# A nanobody against a DUF559 domain protein from Agreia

The surface this nanobody covered on its target, a DUF559 domain-containing protein from Agreia sp. Leaf210, was mainly a helix and a neighbouring strand. The helix offered a hydrophobic face with acidic residues at one end, and the strand offered hydrogen-bonding partners. All structures and binding effects described here were computed, not measured in a laboratory.

Target sequence: MSFFAAFQEQLGDLRNGARVLVKKRGQLRSMSLDILGTSHGQRFAIEYDGEYYHRGKTDHDLAKTAALLDAGYAVVRIREKPLPAVALSHPHLRQIDFGYPRTQKDSGIKAMLAPVVEEATEWLEKLN

Starting nanobody: QVQLQESGGGLVQPGGSLRLSCAASGRISSRSAMSWFRQAPGKEREFVATATRRRGRTFYADSVQGRFTVSRDNAKNTVYLQMNSLKPEDTAVYYCAIYQVSPSGGSQTYWGQGTQVTVSS

Modelled complex:
């Protein structure tokens, strides 16, 4: 998919749709990640939050994010406008909103993705 | 807070060339892309080309790959579109846009007013 390919091009060695086990409220839970990778020994997840599927689910998104952070993952959430940011602040959490004009879907989305991918990549590279 | 001004449009024969410019003023993020879009009468606005500021990456629509070249002069906050081998189907209003991500993670899109390109014999 175009989100994964854009990040793979810059970060390399990424897994799409990987499942991980993390502790959530004392219980192991299997979670699917859009993008899983490692940078200098730091595991990270990148999640693209489409507005349609995440509308009204900000508390669920927060719980998933908190569990990943507690498990030692760095987390990047890319939130399609007008989704609110999850209400969480953490040095290993980066949230970027993503808005684009209603134009040709594939090519217009790719044009607007480039600064988001660069921001996320730079942030991940500067961790640690 | 960002203003964009396009220039360089005009009438050109098929096979000819034009160079468009777009100057940006205001607060420009290092995490930005300046893009060209175009809109022909009765059609939706479509992506043409993008140049990013920080890493200097370029992206092109398939319909213009190999004929158009996008470039930036970061000192002048200006993006250029060199259009070669122009075809009648390139006729459109060409819009400059800047998409940028703030340090807080919010994003912003700004548009220019457009410049007309007409390719006709």
């Amino acid at each position: 998919m175009s989100f994964f390919a854009a990040f793979q091009e810059q970060l390399g060695d990424l897994r799409n749709g990987a499942r991980v086990l993390v502790k959530k409220r004392g219980q192991l839970r299997s979670m699917s990640l859009d993008i899983l990778g490692t940078s200098h020994g730091q595991r990270f997840a990148i999640e693209y939050d489409g507005e349609y599927y995440h509308r009204g689910k900000t508390d669920h998104d927060l719980a998933k994010t908190a569990a990943l952070l507690d498990a030692g993952y760095a987390v990047v959430r890319i939130r399609e406008k007008p989704l609110p940011a999850v209400a969480l602040s953490h040095p290993h959490l980066r949230q970027i909103d993503f808005g684009y004009p209603r134009t040709q879907k594939d090519s217009g989305i790719k044009a607007m993705l480039a600064p988001v991918v660069e921001e996320a990549t730079e942030w991940l590279e500067k961790l640690n | 807070q960002v203003q964009l001004q396009e220039s360089g449009g005009g009438l050109v024969q098929p096979g000819g060339s034009l160079r468009l410019s777009c100057a940006a003023s205001g607060r420009i993020s290092s995490r930005s892309a300046m893009s060209w879009f175009r809109q022909a009468p009765g059609k939706e606005r479509e992506f043409v080309a993008t140049a990013t500021r920080r890493r200097g990456r370029t992206f092109y629509a398939d319909s213009v790959q190999g004929r158009f070249t996008v470039s930036r002069d970061n000192a002048k906050n200006t993006v250029y579109l060199q259009m070669n081998s122009l075809k009648p189907e390139d006729t459109a209003v060409y819009y400059c846009a800047i998409y940028q991500v703030s340090p807080s993670g919010g994003s912003q899109t700004y548009w220019g007013q457009g410049t007309q390109v007409t390719v006709s014999s």

Residues are numbered sequentially along each chain, not by an antibody scheme. Initially, the binder's CDR3 lay against target D97, F98, M112, P115 and V116, while CDR1 and CDR2 met target E118, E119 and E122. Framework residues F37 and F47 covered the start of the helix.

## Trial 1: S to D at position 104

Versus the running best, still the starting design, the S to D variant was predicted to be about as good a binder. This CDR3 serine only grazed target R94 and Q95, as did the aspartate, which formed no salt bridge. The mutation was not kept.

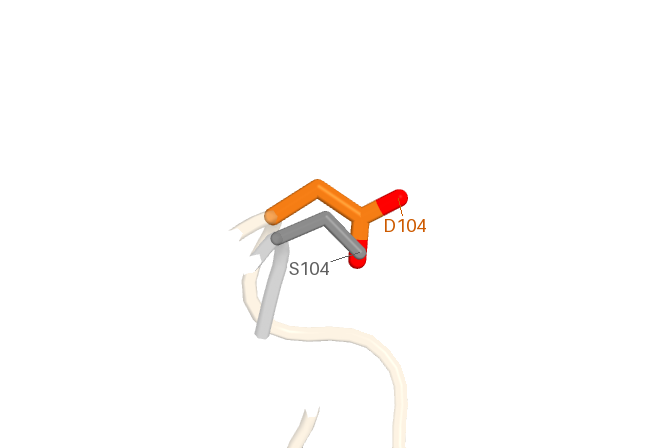
S to D at binder position 104, with the old side chain gray and the new one orange; target residues, blue in these close-ups, are too distant to appear. Only one of the repeated predictions is pictured each time, with dashes for its possible hydrogen bonds; the description keeps to bonds found in a majority of the models.

## Trial 2: S to D at position 35

Changing S to D made the binder far less sticky toward the target in the model. The CDR1 serine had no steady target contact, yet the variant could not be placed confidently. The position lay near target A111 and M112, where burying a carboxylate was probably costly.

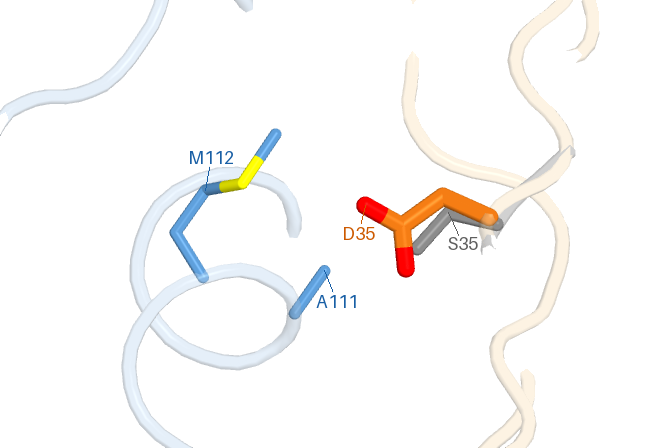
S to D at position 35, laid onto the earlier pose, with target A111 and M112.

## Trial 3: V to W at position 101

The predicted affinity of the V to W variant came out far behind the running best. The CDR3 valine had packed against target P115 and V116, and with tryptophan no reliable pose emerged. The indole was probably too large for that spot.

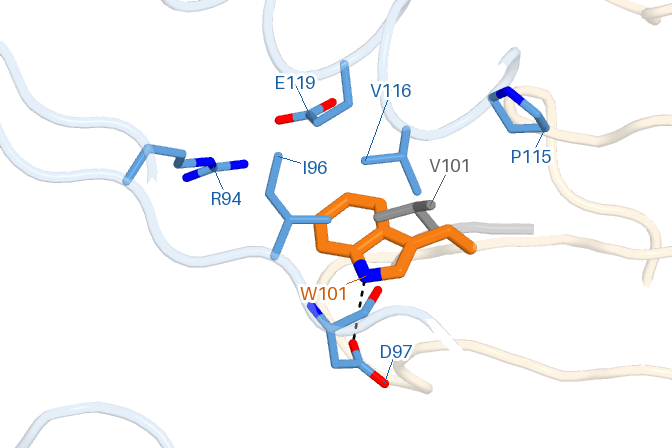
V to W at position 101, with target residues including P115 and V116.

## Trial 4: G to F at position 106

For the G to F variant, the computed verdict was a roughly equivalent binder. Glycine and phenylalanine alike only brushed target D97, so the ring apparently found nothing to pack against. Glycine stayed.

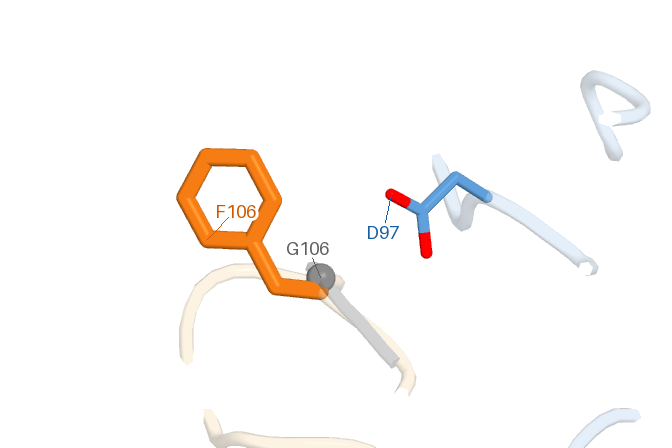
G to F at position 106, with target D97.

## Trial 5: S to R at position 107

The S to R variant was expected to bind much less tightly than the running best. This CDR3 serine had hydrogen-bonded to target K81 and D97 through both backbone and side chain. Arginine left the pose uncertain, perhaps because a long, charged side chain fitted poorly beside K81.

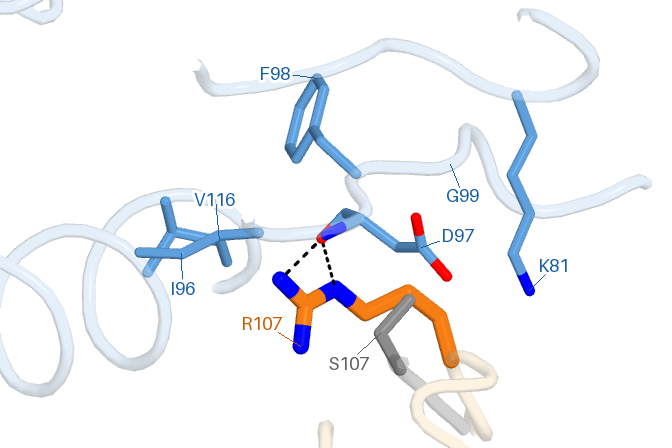
S to R at position 107, with target residues including K81, D97 and F98.

## Trial 6: S to Y at position 102 and G to A at position 105

Predicted binding of this double variant was impaired. Binder Y102 gained a backbone hydrogen bond to target R94, which serine had only grazed, but A105 lost glycine's backbone pairing with target D97. Binder Y99 left target M112 and bonded to the D97 backbone, and framework contacts shifted. The lost pairing may have mattered, but neither mutation was tested alone.

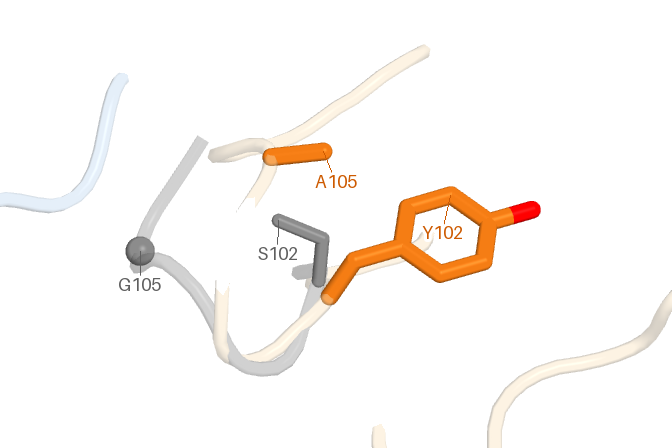
S to Y at position 102 and G to A at position 105, with the old binder laid onto the new pose and no target residue close enough to draw.

## Trial 7: T to Y at position 52

Against the running best, the T to Y variant was predicted to be a much weaker binder. The CDR2 threonine had hydrogen-bonded to target E118, and tyrosine gave no dependable pose. Its hydroxyl sits much farther from the backbone, and the ring probably crowded the helix.

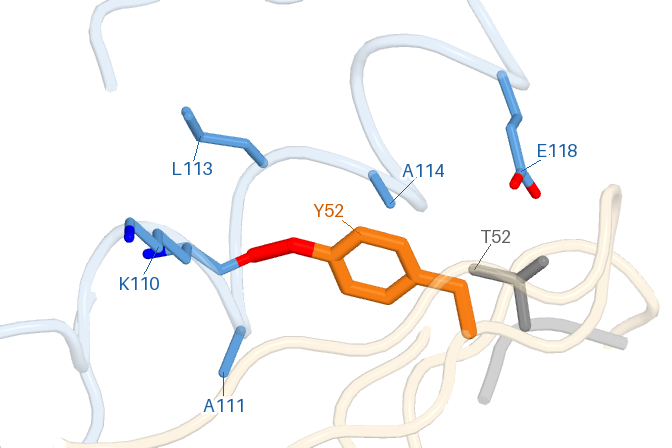
T to Y at position 52, with target residues including A114 and E118.

## Trial 8: S to R at position 35

In the model, S to R left the binder far less sticky. Where serine had made no steady contact, arginine prevented a confident placement. Both charges had now failed here, suggesting a cramped, nonpolar setting.

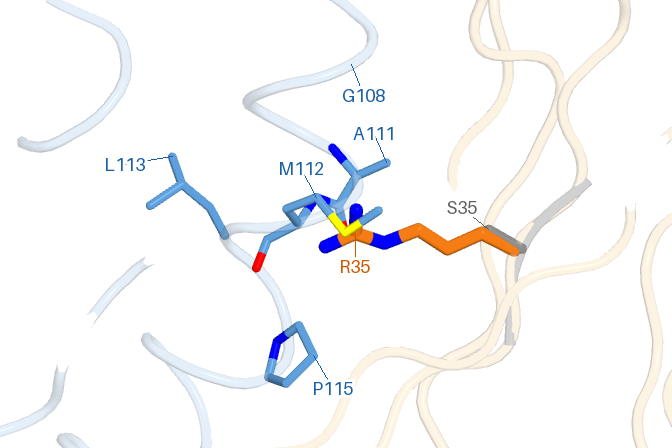
S to R at position 35, laid onto the earlier pose, with target residues including A111, M112 and P115.

## Trial 9: S to D at position 107

The computed affinity of the S to D variant fell far behind. The serine's bonds to target K81 and D97 gave way to an unresolved pose. Repulsion from D97 was plausible, although the arginine result suggested that either full charge was unwelcome.

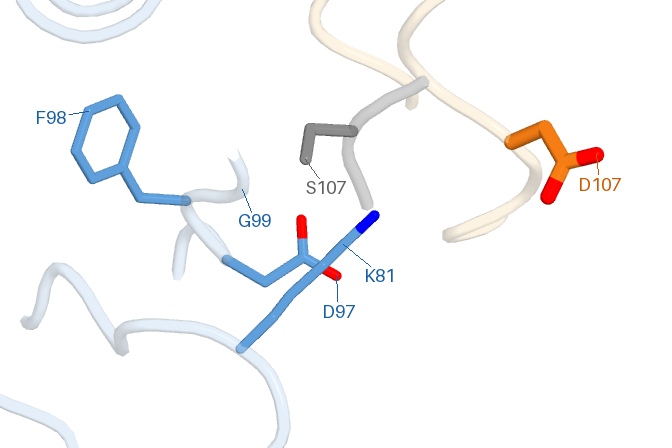
S to D at position 107, laid onto the earlier pose, with target K81, D97, F98 and G99.

## Trial 10: R to E at position 57

The prediction for R to E was an essentially equivalent binder. The CDR2 arginine had skimmed target E9 and Q10, and glutamate skimmed A114 instead, while binder Y99 gained a hydrogen bond to the target D97 backbone. Position 57 seemed too peripheral for its charge to matter, and arginine stayed.

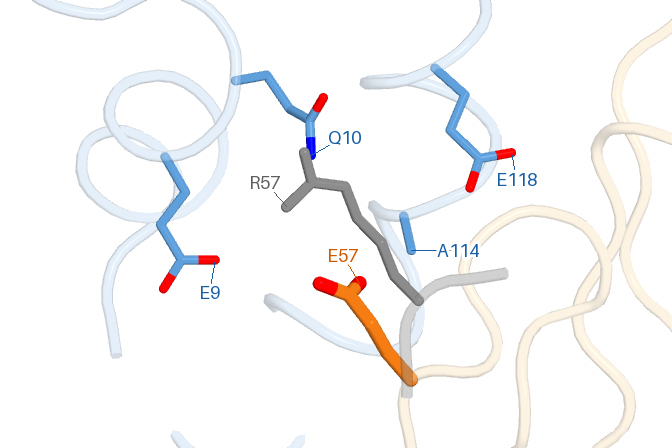
R to E at position 57, with target E9, Q10, A114 and E118.

## Trial 11: T to R at position 52

The T to R variant was expected to bind far less tightly than the running best. Arginine might in principle have replaced threonine's hydrogen bond to target E118 with a salt bridge, but no convincing pose was found. As with tyrosine, size was the likely obstacle.

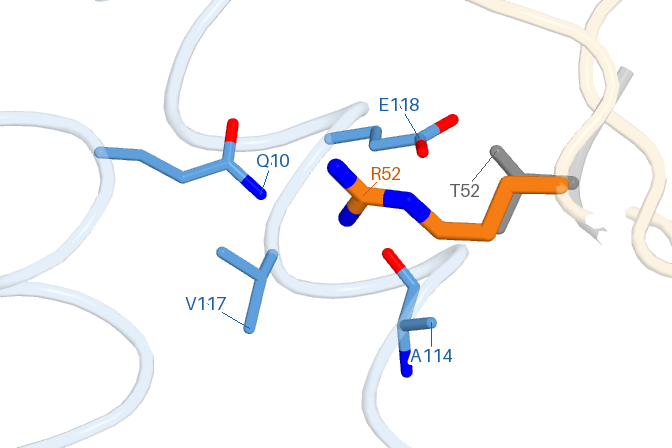
T to R at position 52, laid onto the earlier pose, with target Q10, A114, V117 and E118.

## Trial 12: S to Y at position 35

Modelled binding was impaired by S to Y, though less than by the charged replacements. Unlike serine, tyrosine packed against target M112, but binder Y99 lost that same contact and binder F47 lost target S107. The new ring apparently displaced existing packing.

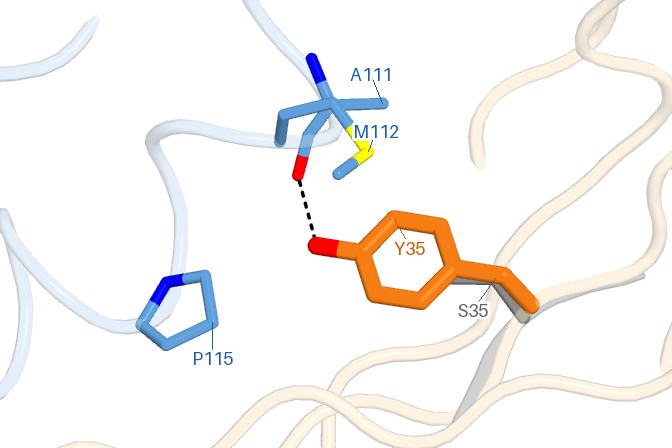
S to Y at position 35, with target A111, M112 and P115.

## Trial 13: Y to F at position 99 and S to E at position 102

Versus the running best, this double variant was predicted to be the stronger binder, and it became the new running best. Binder Y99 had packed against target F98, M112, P115 and V116, whereas F99 kept only M112. Binder E102, like serine, just grazed target R94. In the framework, F37 and R45 gained contacts with target Q104, and E44 with T103, while W111 lost target P101.

Removing a hydroxyl may have suited the hydrophobic patch, and glutamate may have complemented R94 at a distance, but neither mutation could be credited separately.

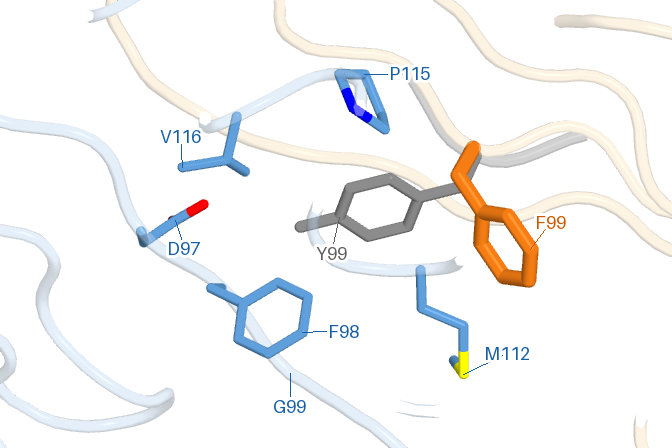
Y to F at position 99, with target residues including F98, M112, P115 and V116.

## Trial 14: G to R at position 106

G to R made the running best stickier in the model and was carried forward. Arginine, like glycine, hardly touched target D97, although binder F99 regained packing against target P115. Long-range attraction to D97 would fit phenylalanine's lack of effect here, but the direct contacts did not explain the gain.

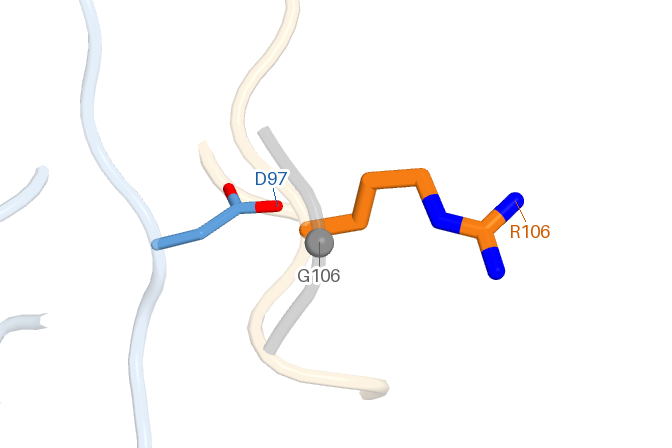
G to R at position 106, with target D97.

## Trial 15: S to H at position 107

The predicted affinity of the S to H variant came out ahead of the running best, and the mutation was kept. Histidine gave up serine's side-chain hydrogen bonds but retained the backbone bonds to target K81 and D97. It also packed against target F98 and V116 and hydrogen-bonded to the M112 backbone. Elsewhere, binder R55 lost its packing on target E118, and binder R57 approached the like-charged target K110.

A compact, largely neutral ring that could both pack and hydrogen-bond probably suited this site in a way arginine and aspartate had not.

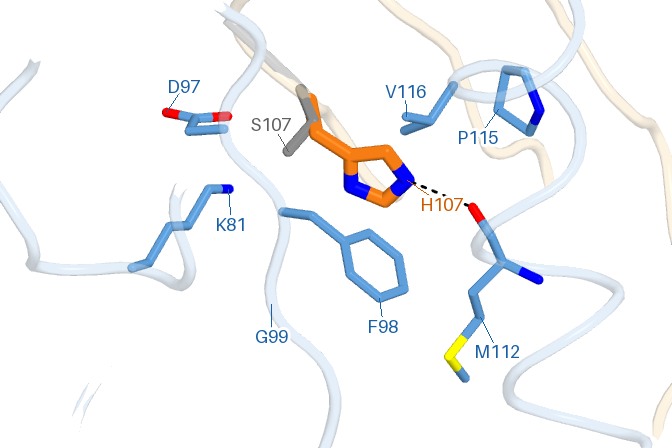
S to H at position 107, with target residues including K81, D97, F98, M112 and V116.

## The final design

The best design overall carried F99, E102, R106 and H107, all in CDR3. It was predicted to bind far better than the starting nanobody, with a confidently modelled interface.

Final sequence: QVQLQESGGGLVQPGGSLRLSCAASGRISSRSAMSWFRQAPGKEREFVATATRRRGRTFYADSVQGRFTVSRDNAKNTVYLQMNSLKPEDTAVYYCAIFQVEPSGRHQTYWGQGTQVTVSS

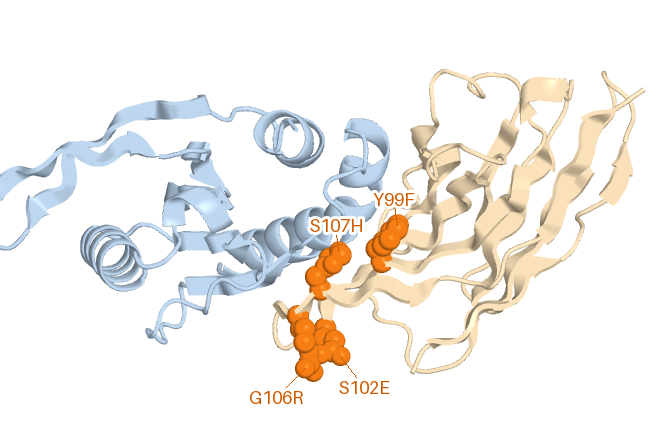
The final complex, with the target pale blue, the binder pale orange and the changed side chains as orange spheres.

## What this target wants from a binder

The predictions favored covering target A111, M112, P115 and V116 with closely fitted hydrophobic side chains: binder F37, F47, F59, F99 and a modest V101. Along the strand, they favored backbone hydrogen bonds from binder P103 and G105 to target R94 and D97, with H107 linking strand and helix. At the acidic end of the helix, the final model had binder T52 hydrogen-bonded to target E118, and binder R31 and R55 in salt bridges with E119 and E125.

Binder positions 57 and 104 tolerated an acidic side chain, and arginine was favored at 106. The predictions argued against enlarging binder S35, T52 or V101, and against a full charge of either sign at position 35 or 107.